Nanobody design against bacterial ribosome-binding factor A

The target was bacterial ribosome-binding factor A: MYTRSDRIRKALIKEISDIIQRHVKDPRISGIVSVTDVEVSADYKYAKTYVSVFGTEEQKEQTLEALQDSTPYIRSEIGKRVRLRYTPEIEFIRDDSLERGSRITELIDKISRGEL

The starting nanobody, numbered sequentially rather than by an antibody scheme: QVQLQESGGGLVQPGGSLRLSCIASGRTFDILTMGWFRQVPGKERTFVSGIDFIGDNTYYVNSVKGRFTISRDRAKNTVYLQMNSLKPEDTAVYYCAATAEGSPGYYWGQGTQVTVSS

Here is the predicted structure of the unmutated complex.
Amino acid sequence: MYTRSDRIRKALIKEISDIIQRHVKDPRISGIVSVTDVEVSADYKYAKTYVSVFGTEEQKEQTLEALQDSTPYIRSEIGKRVRLRYTPEIEFIRDDSLERGSRITELIDKISRGEL
Amino acid sequence: QVQLQESGGGLVQPGGSLRLSCIASGRTFDILTMGWFRQVPGKERTFVSGIDFIGDNTYYVNSVKGRFTISRDRAKNTVYLQMNSLKPEDTAVYYCAATAEGSPGYYWGQGTQVTVSS
């Protein structure tokens, strides 16, 4: 089912991805950033933006810190690109299969941790 | 919703070359990145190389720069890792990985063994 919420989610994924890759120039962004999902609150005031980072653990940590520091800039760019009554506050969350449970298969989660 | 299939692993002498392939199937339009990790028994899986699908930017861990080249064939949804000047330290199971819109975490292939030994 395609709701207005689903369309806004997809638009935010696309626009946030473009902003990060093309417009955020922080050198701490040293891994490959994928915006895999955006959860927008019912009132559209907040958006949890899930990111996966391909890189070493240090690159992942540095990249997440840089993204969090860039949220005011990213929010401003979203406001120019996506027509919403409110531009949501942005929180970046590292998308780690461990934190999300088993929407991803349990076997893949164990492999990701090296427990095999 | 994405399935990954690796191929191209094998046994090779030091200094030799291998080319790994990873074919994606399923909802491939949603793929945002693809890349390679490797794992030595008893160690955690570590990043090797990746490519983003928006800008075709490529990334490498320092230990493989200049020796490994990642590329893709957009028409076939396939990513390649050309591995040259192989060293015994490159011996590992190589896993293809992908991220996709709307799916938290990584998709993984089954892995392909690369063994560099005389």
């Amino acid at each position: 089912m395609y709701t207005r919420s689903d369309r806004i989610r997809k638009a935010l994924i696309k626009e946030i991805s473009d902003i990060i890759q093309r417009h955020v120039k922080d050198p701490r962004i040293s891994g490959i950033v994928s915006v895999t999902d955006v959860e927008v609150s019912a009132d559209y005031k907040y958006a949890k933006t899930y990111v996966s980072v391909f890189g070493t653990e240090e690159q992942k940590e540095q990249t997440l810190e840089a993204l969090q520091d860039s949220t005011p800039y990213i929010r401003s760019e979203i406001g120019k690109r996506v027509r919403l009554r409110y531009t949501p506050e942005i929180e970046f969350i590292r998308d780690d299969s461990l934190e999300r449970g088993s929407r991803i298969t349990e076997l893949i989660d164990k492999i990701s941790r090296g427990e095999l | 919703q994405v399935q990954l299939q690796e191929s191209g692993g094998g046994l090779v002498q030091p200094g030799g070359s291998l080319r790994l392939s990873c074919i994606a199937s399923g909802r491939t339009f949603d793929i945002l990145t693809m890349g390679w990790f490797r794992q030595v028994p008893g160690k955690e899986r570590t990043f090797v190389s990746g490519i983003d699908f928006i800008g075709d930017n490529t990334y490498y861990v320092n230990s493989v720069k200049g020796r490994f080249t990642i590329s893709r064939d957009r028409a076939k949804n396939t990513v390649y890792l050309q591995m040259n000047s192989l060293k015994p330290e490159d011996t590992a199971v190589y896993y293809c990985a992908a991220t996709a819109e709307g799916s938290p975490g990584y998709y993984w292939g089954q892995g392909t063994q690369v063994t560099v030994s005389s």

Nothing was measured in the lab, and every structure and effect below came from a computational prediction.

1. The first mutant had alanine in place of Thr99, a CDR3 residue that hydrogen-bonded to the target's Ser34 and packed against Ser34 and Phe54, both on strands. The prediction was a loss of affinity. The mutant could not be placed reliably on the target. Alanine lacks threonine's hydroxyl and methyl groups, which may have helped anchor the starting design.

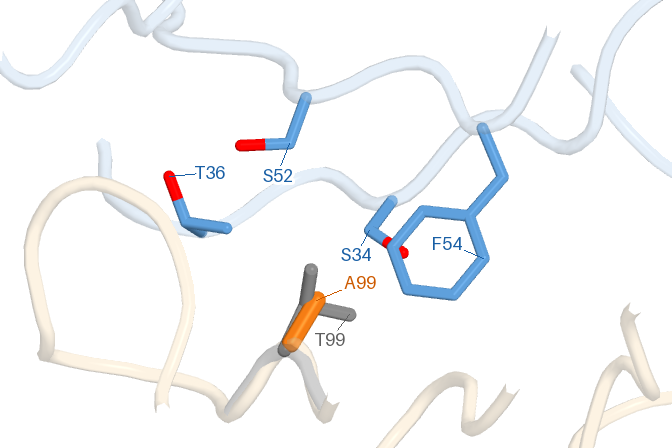
Alanine in place of Thr99, overlaid on the earlier pose near target Ser34, Thr36 and Phe54, with the old side chain gray, the new one orange and target residues blue. In every panel, a dashed line is a polar contact in that particular model; the discussion ignores those that don't recur across predictions.

2. This mutant had histidine in place of Tyr106 in CDR3. The tyrosine lay against the target's Ser52 and Phe54 and hydrogen-bonded to the backbone of Val53. Predicted binding deteriorated, and no dependable pose emerged. A smaller, more polar ring may have covered Phe54 less well in this setting.

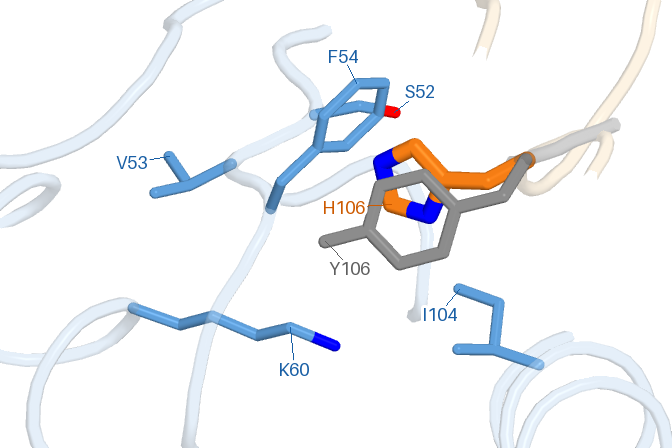
Histidine in place of Tyr106, with target Ser52, Val53 and Phe54.

3. Proline went in place of Gly35, a CDR1 residue that only grazed the target's Phe54. The mutant was predicted to bind more loosely than the running best, and its placement was uncertain. Proline restricts the backbone and lacks an amide hydrogen, so it may have distorted the nanobody beside Phe54.

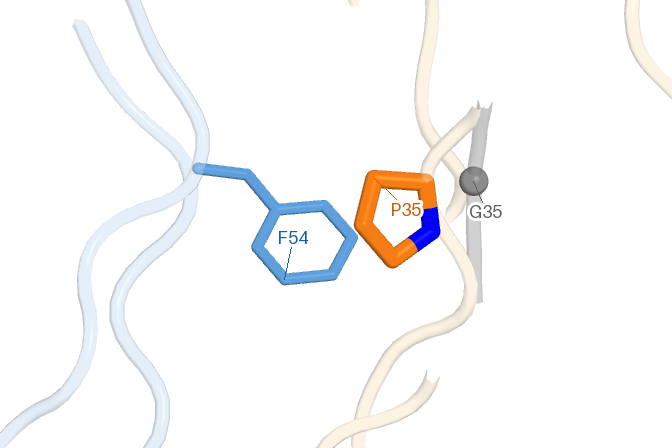
Proline in place of Gly35, overlaid on the earlier pose beside target Phe54.

4. The substitution was asparagine in place of Gly102 in CDR3, whose backbone hydrogen-bonded to that of the target's strand residue Thr36. In the prediction, the change seemed to hurt, leaving no well-defined complex. Backbone pairing requires a close approach, which an added side chain could have obstructed.

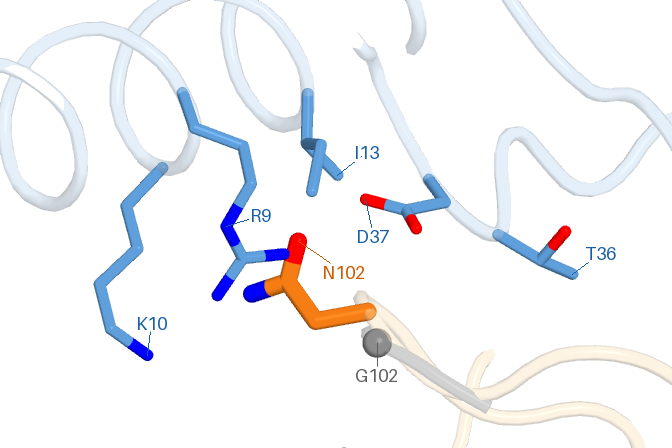
Asparagine in place of Gly102, overlaid on the earlier pose near target Lys10, Ile13 and Thr36.

5. This mutant carried isoleucine in place of Tyr106, the residue touching the target's Ser52, Val53 and Phe54. Predicted affinity hardly moved, and the substitution was not kept. Isoleucine still packed on Phe54 but made neither of the other contacts. This suggested that covering Phe54 mattered more than the tyrosine's hydrogen bond.

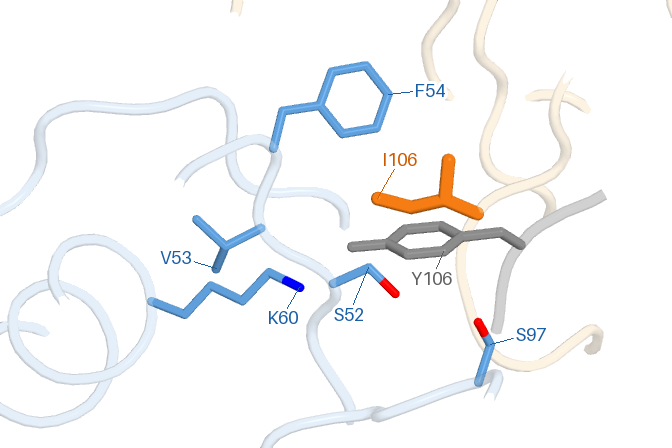
Isoleucine in place of Tyr106, with target Ser52, Val53 and Phe54.

6. Phenylalanine went in place of Ala100, a CDR3 residue in marginal contact with the target's Thr36. The prediction flagged no real effect on affinity, and alanine stayed. The pose shifted, yet the ring also did no more than brush Thr36. The extra hydrophobic bulk apparently found little to pack against.

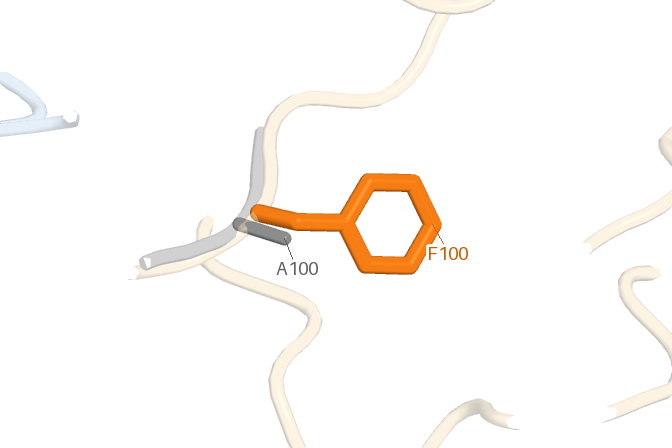
Phenylalanine in place of Ala100, with no target residue near enough to draw.

7. Two CDR3 substitutions came together: tyrosine in place of Thr99 and lysine in place of Gly105. The threonine contacted the target's Ser34 and Phe54, while the glycine's backbone hydrogen-bonded to the target's Asp95. The pair gave a predicted loss of affinity and no trustworthy pose. Either larger side chain could have crowded the interface, but their effects could not be separated.

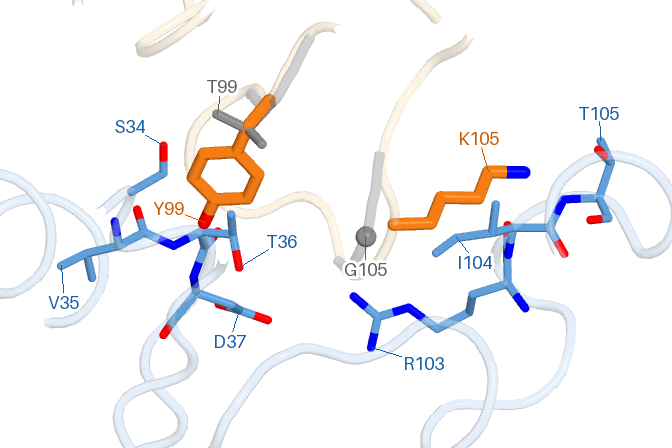
Tyrosine in place of Thr99 and lysine in place of Gly105, overlaid on the earlier pose near target Ser34, Thr36 and Arg103.

8. This mutant had leucine in place of Met34 in CDR1 and asparagine in place of Gly50 in CDR2. The old residues made only glancing contact with the target's Phe54 and Ile32, respectively. Modelled binding deteriorated, with no settled arrangement of the two chains. Such faint contacts did not explain the result, although either substitution might have disturbed the nanobody's own packing.

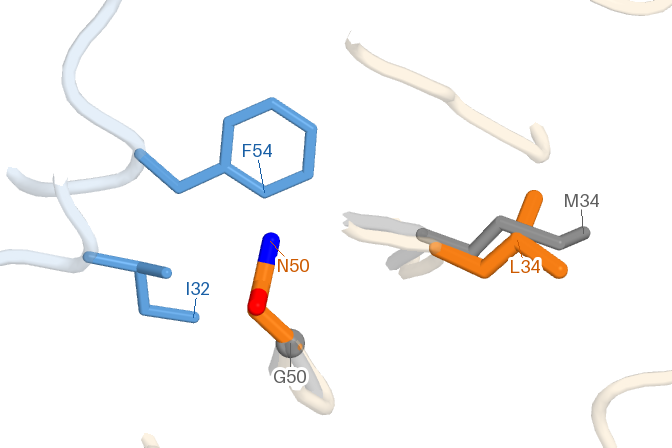
Leucine in place of Met34 and asparagine in place of Gly50, overlaid on the earlier pose near target Ile32 and Phe54.

9. Histidine went in place of Tyr59, a CDR2 residue that rested on the target's strand residue Ile32. Binding was predicted to be on par with the running best, which stayed unchanged. The histidine made no persistent contact with the target. Since losing the packing cost nothing evident, the tyrosine had probably contributed little.

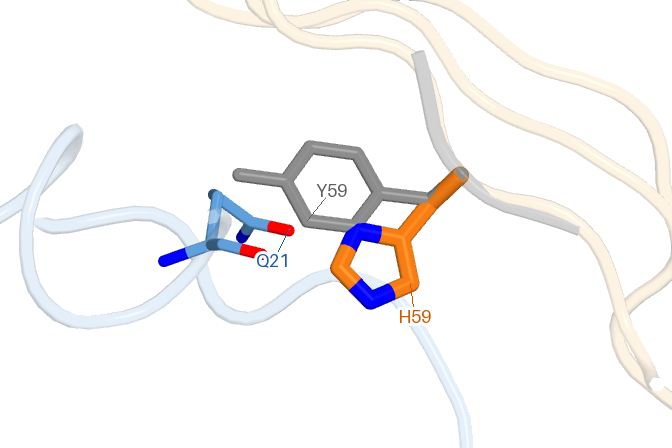
Histidine in place of Tyr59 near target Gln21, with the old binder overlaid on the new pose.

10. The substitution was tryptophan in place of Ile51, a CDR2 residue that just skimmed the target's Ile32. It appeared to hurt predicted binding, and the pose became unreliable. This position usually points into a nanobody's core, where the large indole ring may not have fitted.

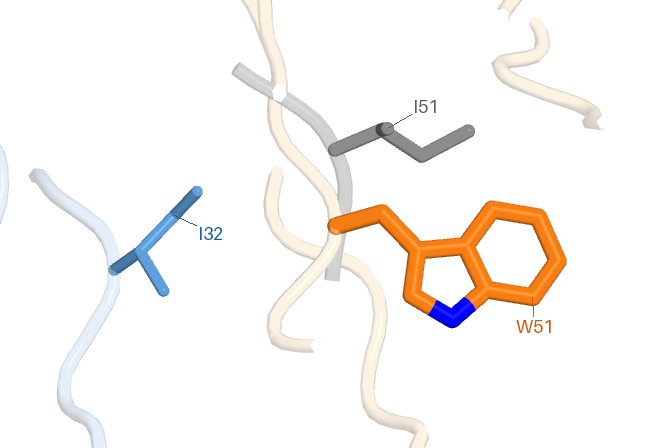
Tryptophan in place of Ile51, with target Ile32.

11. This mutant had threonine in place of Ala97, which sat at the start of CDR3 against the target's Phe54. Predicted affinity moved downward, and no convincing pose was found. The binder's Thr33, Phe37, Phe47, Thr99 and Tyr106 also packed on that ring in the running best, so there was probably little room for a branched, partly polar side chain.

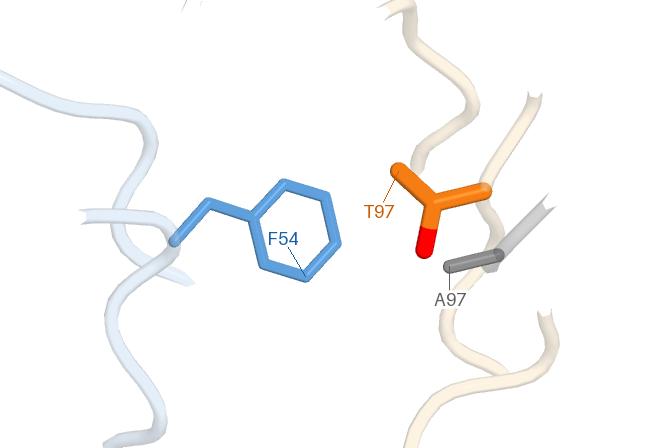
Threonine in place of Ala97, with target Phe54.

12. Arginine went in place of Asp52 in CDR2, together with methionine in place of Gly105 in CDR3. The aspartate packed on Gln21 in a target helix, and the glycine's backbone bonded to the target's Asp95. The prediction flagged a loss of affinity, with no clear binding position. Arginine reversed a charge near a helix bearing the target's Arg22, and methionine added bulk to the loop. Either could have been responsible.

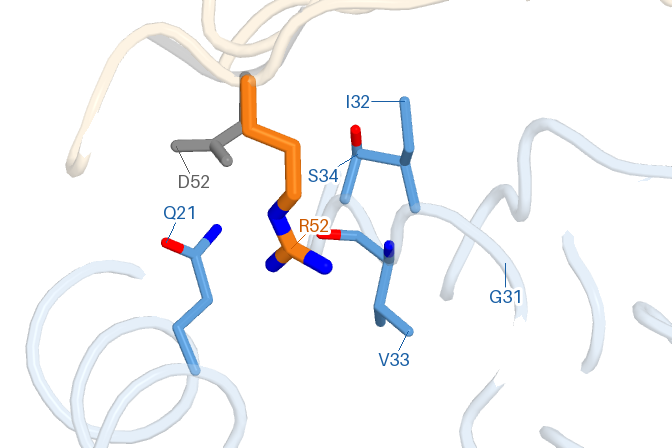
Arginine in place of Asp52, overlaid on the earlier pose near target Gln21, Gly31 and Ile32.

13. The mutant carried phenylalanine in place of Leu32, a CDR1 residue packed against the target's Thr36. The result was a predicted affinity loss, and the complex was poorly defined. A broad, rigid ring may have fitted this stretch of strand less well than leucine.

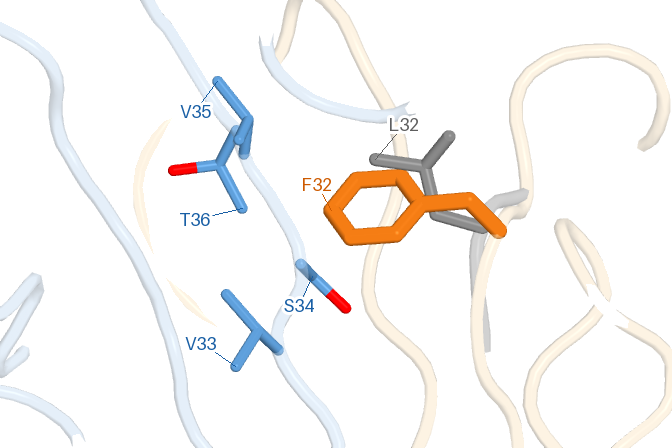
Phenylalanine in place of Leu32, overlaid on the earlier pose near target Ser34, Val35 and Thr36.

14. This mutant had valine in place of Gly35 in CDR1 and glutamine in place of Gly55 in CDR2. The first glycine lay at the edge of contact with the target's Phe54, and the second had no lasting target contact. Predicted binding deteriorated, and no firm pose remained. Together with the proline mutant, this hinted that binder position 35 had little spare room, though the glutamine could equally have been the cause.

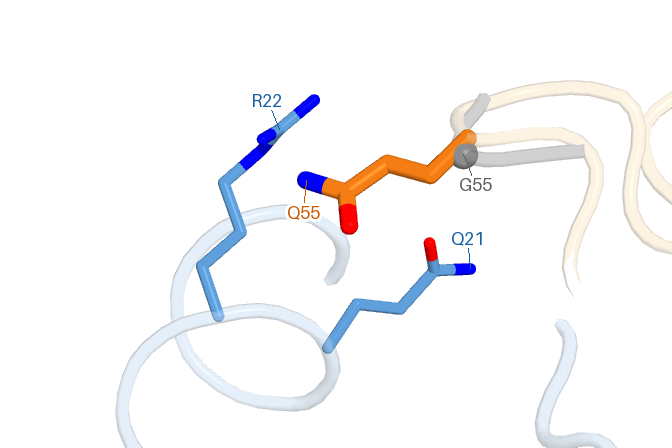
Glutamine in place of Gly55, overlaid on the earlier pose near target Gln21 and Arg22.

15. Proline went in place of Gly102, the CDR3 residue paired backbone to backbone with the target's Thr36. The mutant was expected to bind more loosely than the running best and could not be positioned with any certainty. Both asparagine and proline had now fared worse here, suggesting that the pairing relied on glycine's small size or flexibility.

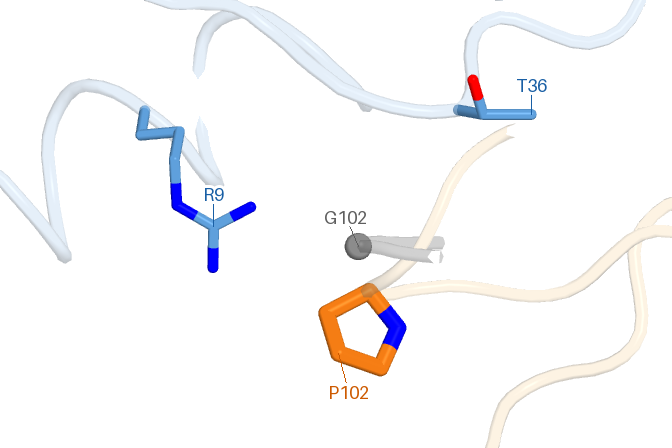
Proline in place of Gly102, overlaid on the earlier pose near target Arg9 and Thr36.

16. The substitution was threonine in place of Tyr59, whose ring packed on the target's Ile32. It seemed to help predicted binding greatly, and the mutant became the running best. Threonine kept contact with Ile32, added packing on the target's loop residue Gly31, and hydrogen-bonded to the target's Ser30 backbone and helical Gln59. The binder's Val61 also gained contact with the target's Thr56. Meanwhile, binder Thr99 stopped packing on target Ser34, and binder Glu101 lost its salt bridge to target Lys10. A short hydroxyl-bearing side chain probably let this edge of the nanobody settle closer and form bonds that neither tyrosine nor histidine had made.

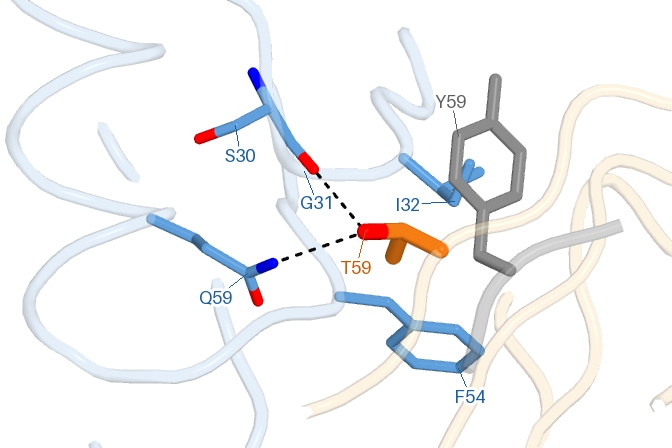
Threonine in place of Tyr59, with target Ser30, Gly31, Ile32 and Gln59.

17. With Thr59 retained, the next mutant had serine in place of Thr33 in CDR1. That threonine hydrogen-bonded to the target's Ser34 and packed on Ile32 and Phe54. Predicted affinity moved upward, making this the running best. Serine kept the hydrogen bond and the Phe54 contact but gave up Ile32, while the binder's Ile54 began packing on the target's Gln21. Removing a methyl group may have let CDR2 approach that helix while preserving the useful hydroxyl.

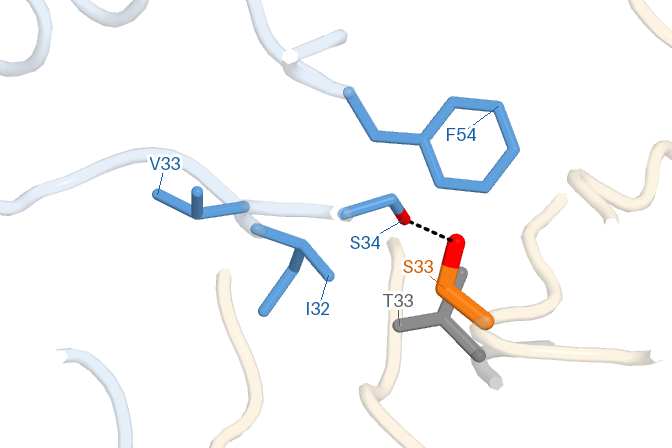
Serine in place of Thr33, with target Ile32, Ser34 and Phe54.

18. Alanine in place of Thr99 was tried again, now alongside Ser33 and Thr59. Here the threonine hydrogen-bonded to the target's Ser34 and packed on Phe54. The prediction flagged essentially no change in affinity, and threonine stayed. Alanine retained only the Phe54 contact, and the backbone of binder Gly105 regained a hydrogen bond to the target's Asp95. The same substitution had been harmful in the starting design, so the contacts gained since then may have made the threonine dispensable.

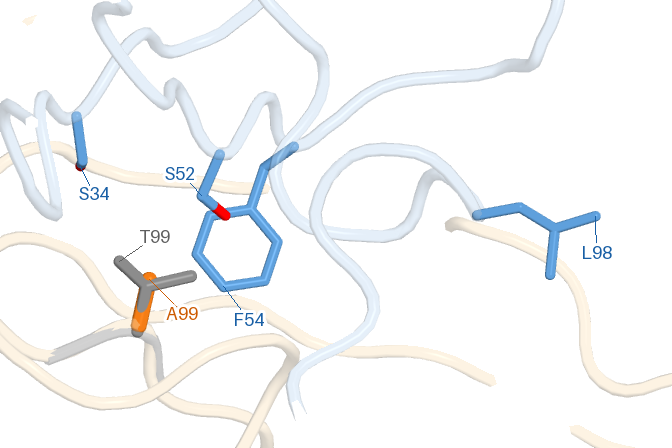
Alanine in place of Thr99, with target Ser34, Ser52 and Phe54.

19. This mutant combined valine in place of Met34 with histidine in place of Tyr106. The methionine only grazed the target's Phe54, while the tyrosine packed on target Phe54 and Leu98 and hydrogen-bonded to the Val53 backbone. The pair gave a predicted gain in affinity and was kept. Valine remained at the fringe of Phe54, and histidine packed on Phe54 alone. The binder's Ile54 gained a backbone hydrogen bond to target Gln21 and packing on Arg22, while binder Thr99 exchanged its hydrogen bond to target Ser34 for packing. The pair may have seated CDR2 better against the helix, but neither substitution could be credited alone. Histidine had been harmful in the starting design, so its effect apparently depended on the other residues present.

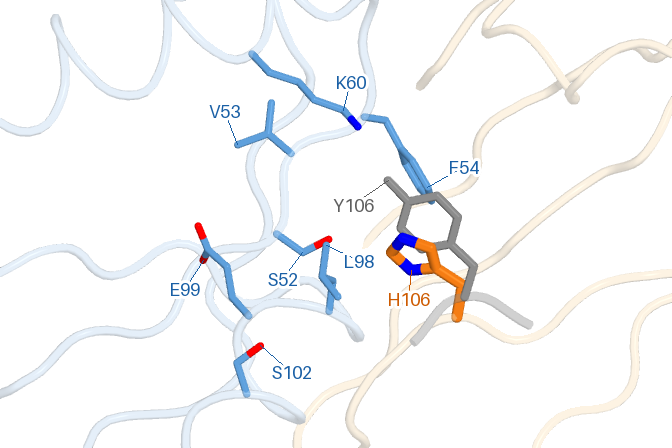
Histidine in place of Tyr106, with target Ser52, Val53, Phe54 and Leu98.

The best design overall carried Ser33, Val34, Thr59 and His106. It was predicted to bind far better than the starting nanobody, with a confidently modelled interface.

Final sequence: QVQLQESGGGLVQPGGSLRLSCIASGRTFDILSVGWFRQVPGKERTFVSGIDFIGDNTTYVNSVKGRFTISRDRAKNTVYLQMNSLKPEDTAVYYCAATAEGSPGHYWGQGTQVTVSS

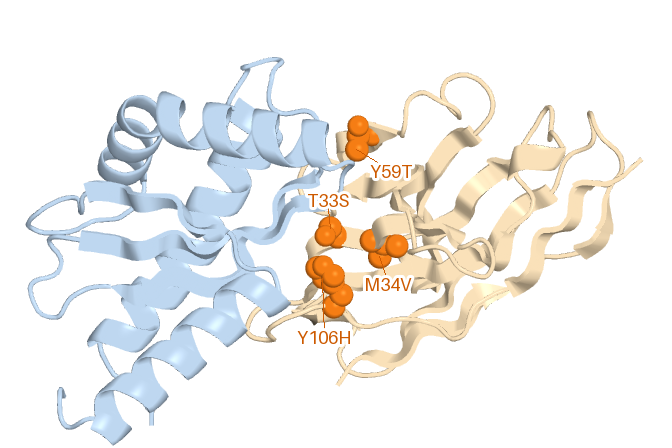
The final complex, with the target pale blue, the binder pale orange and the side chains that differ from the start as orange spheres.

The predictions favored a binder that enclosed the target's Phe54, using aromatic Phe37 and Phe47, small Ser33 and Ala97, and the side chains at 99 and 106. Position 106 did not need tyrosine: isoleucine was tolerated at the start, and histidine in the final setting. Along the target's Ser34 to Thr36 strand, they favored leucine at binder position 32, a small hydroxyl at 33 to bond with Ser34, and glycine at 102 for backbone pairing.

The largest predicted gain came from a short hydrogen-bonding side chain at binder position 59, reaching the target's Ser30, Gly31, Ile32 and Gln59. The later gains coincided with CDR2 engaging the target's Gln21 and Arg22, finally through packing by Ile54 and hydrogen bonds from Ile54, Gly55 and Asn57. The salt bridge to the target's Lys10 appeared expendable.

The predictions disfavored proline at binder positions 35 and 102 and larger side chains at 32, 51, 97 and 102. Added bulk at 50, 52, 55, 99 and 105 was also suspect, though tested only in pairs. These losses all arose before Thr59 was introduced, and the repeated substitutions at 99 and 106 showed that a predicted effect could change with the rest of the interface.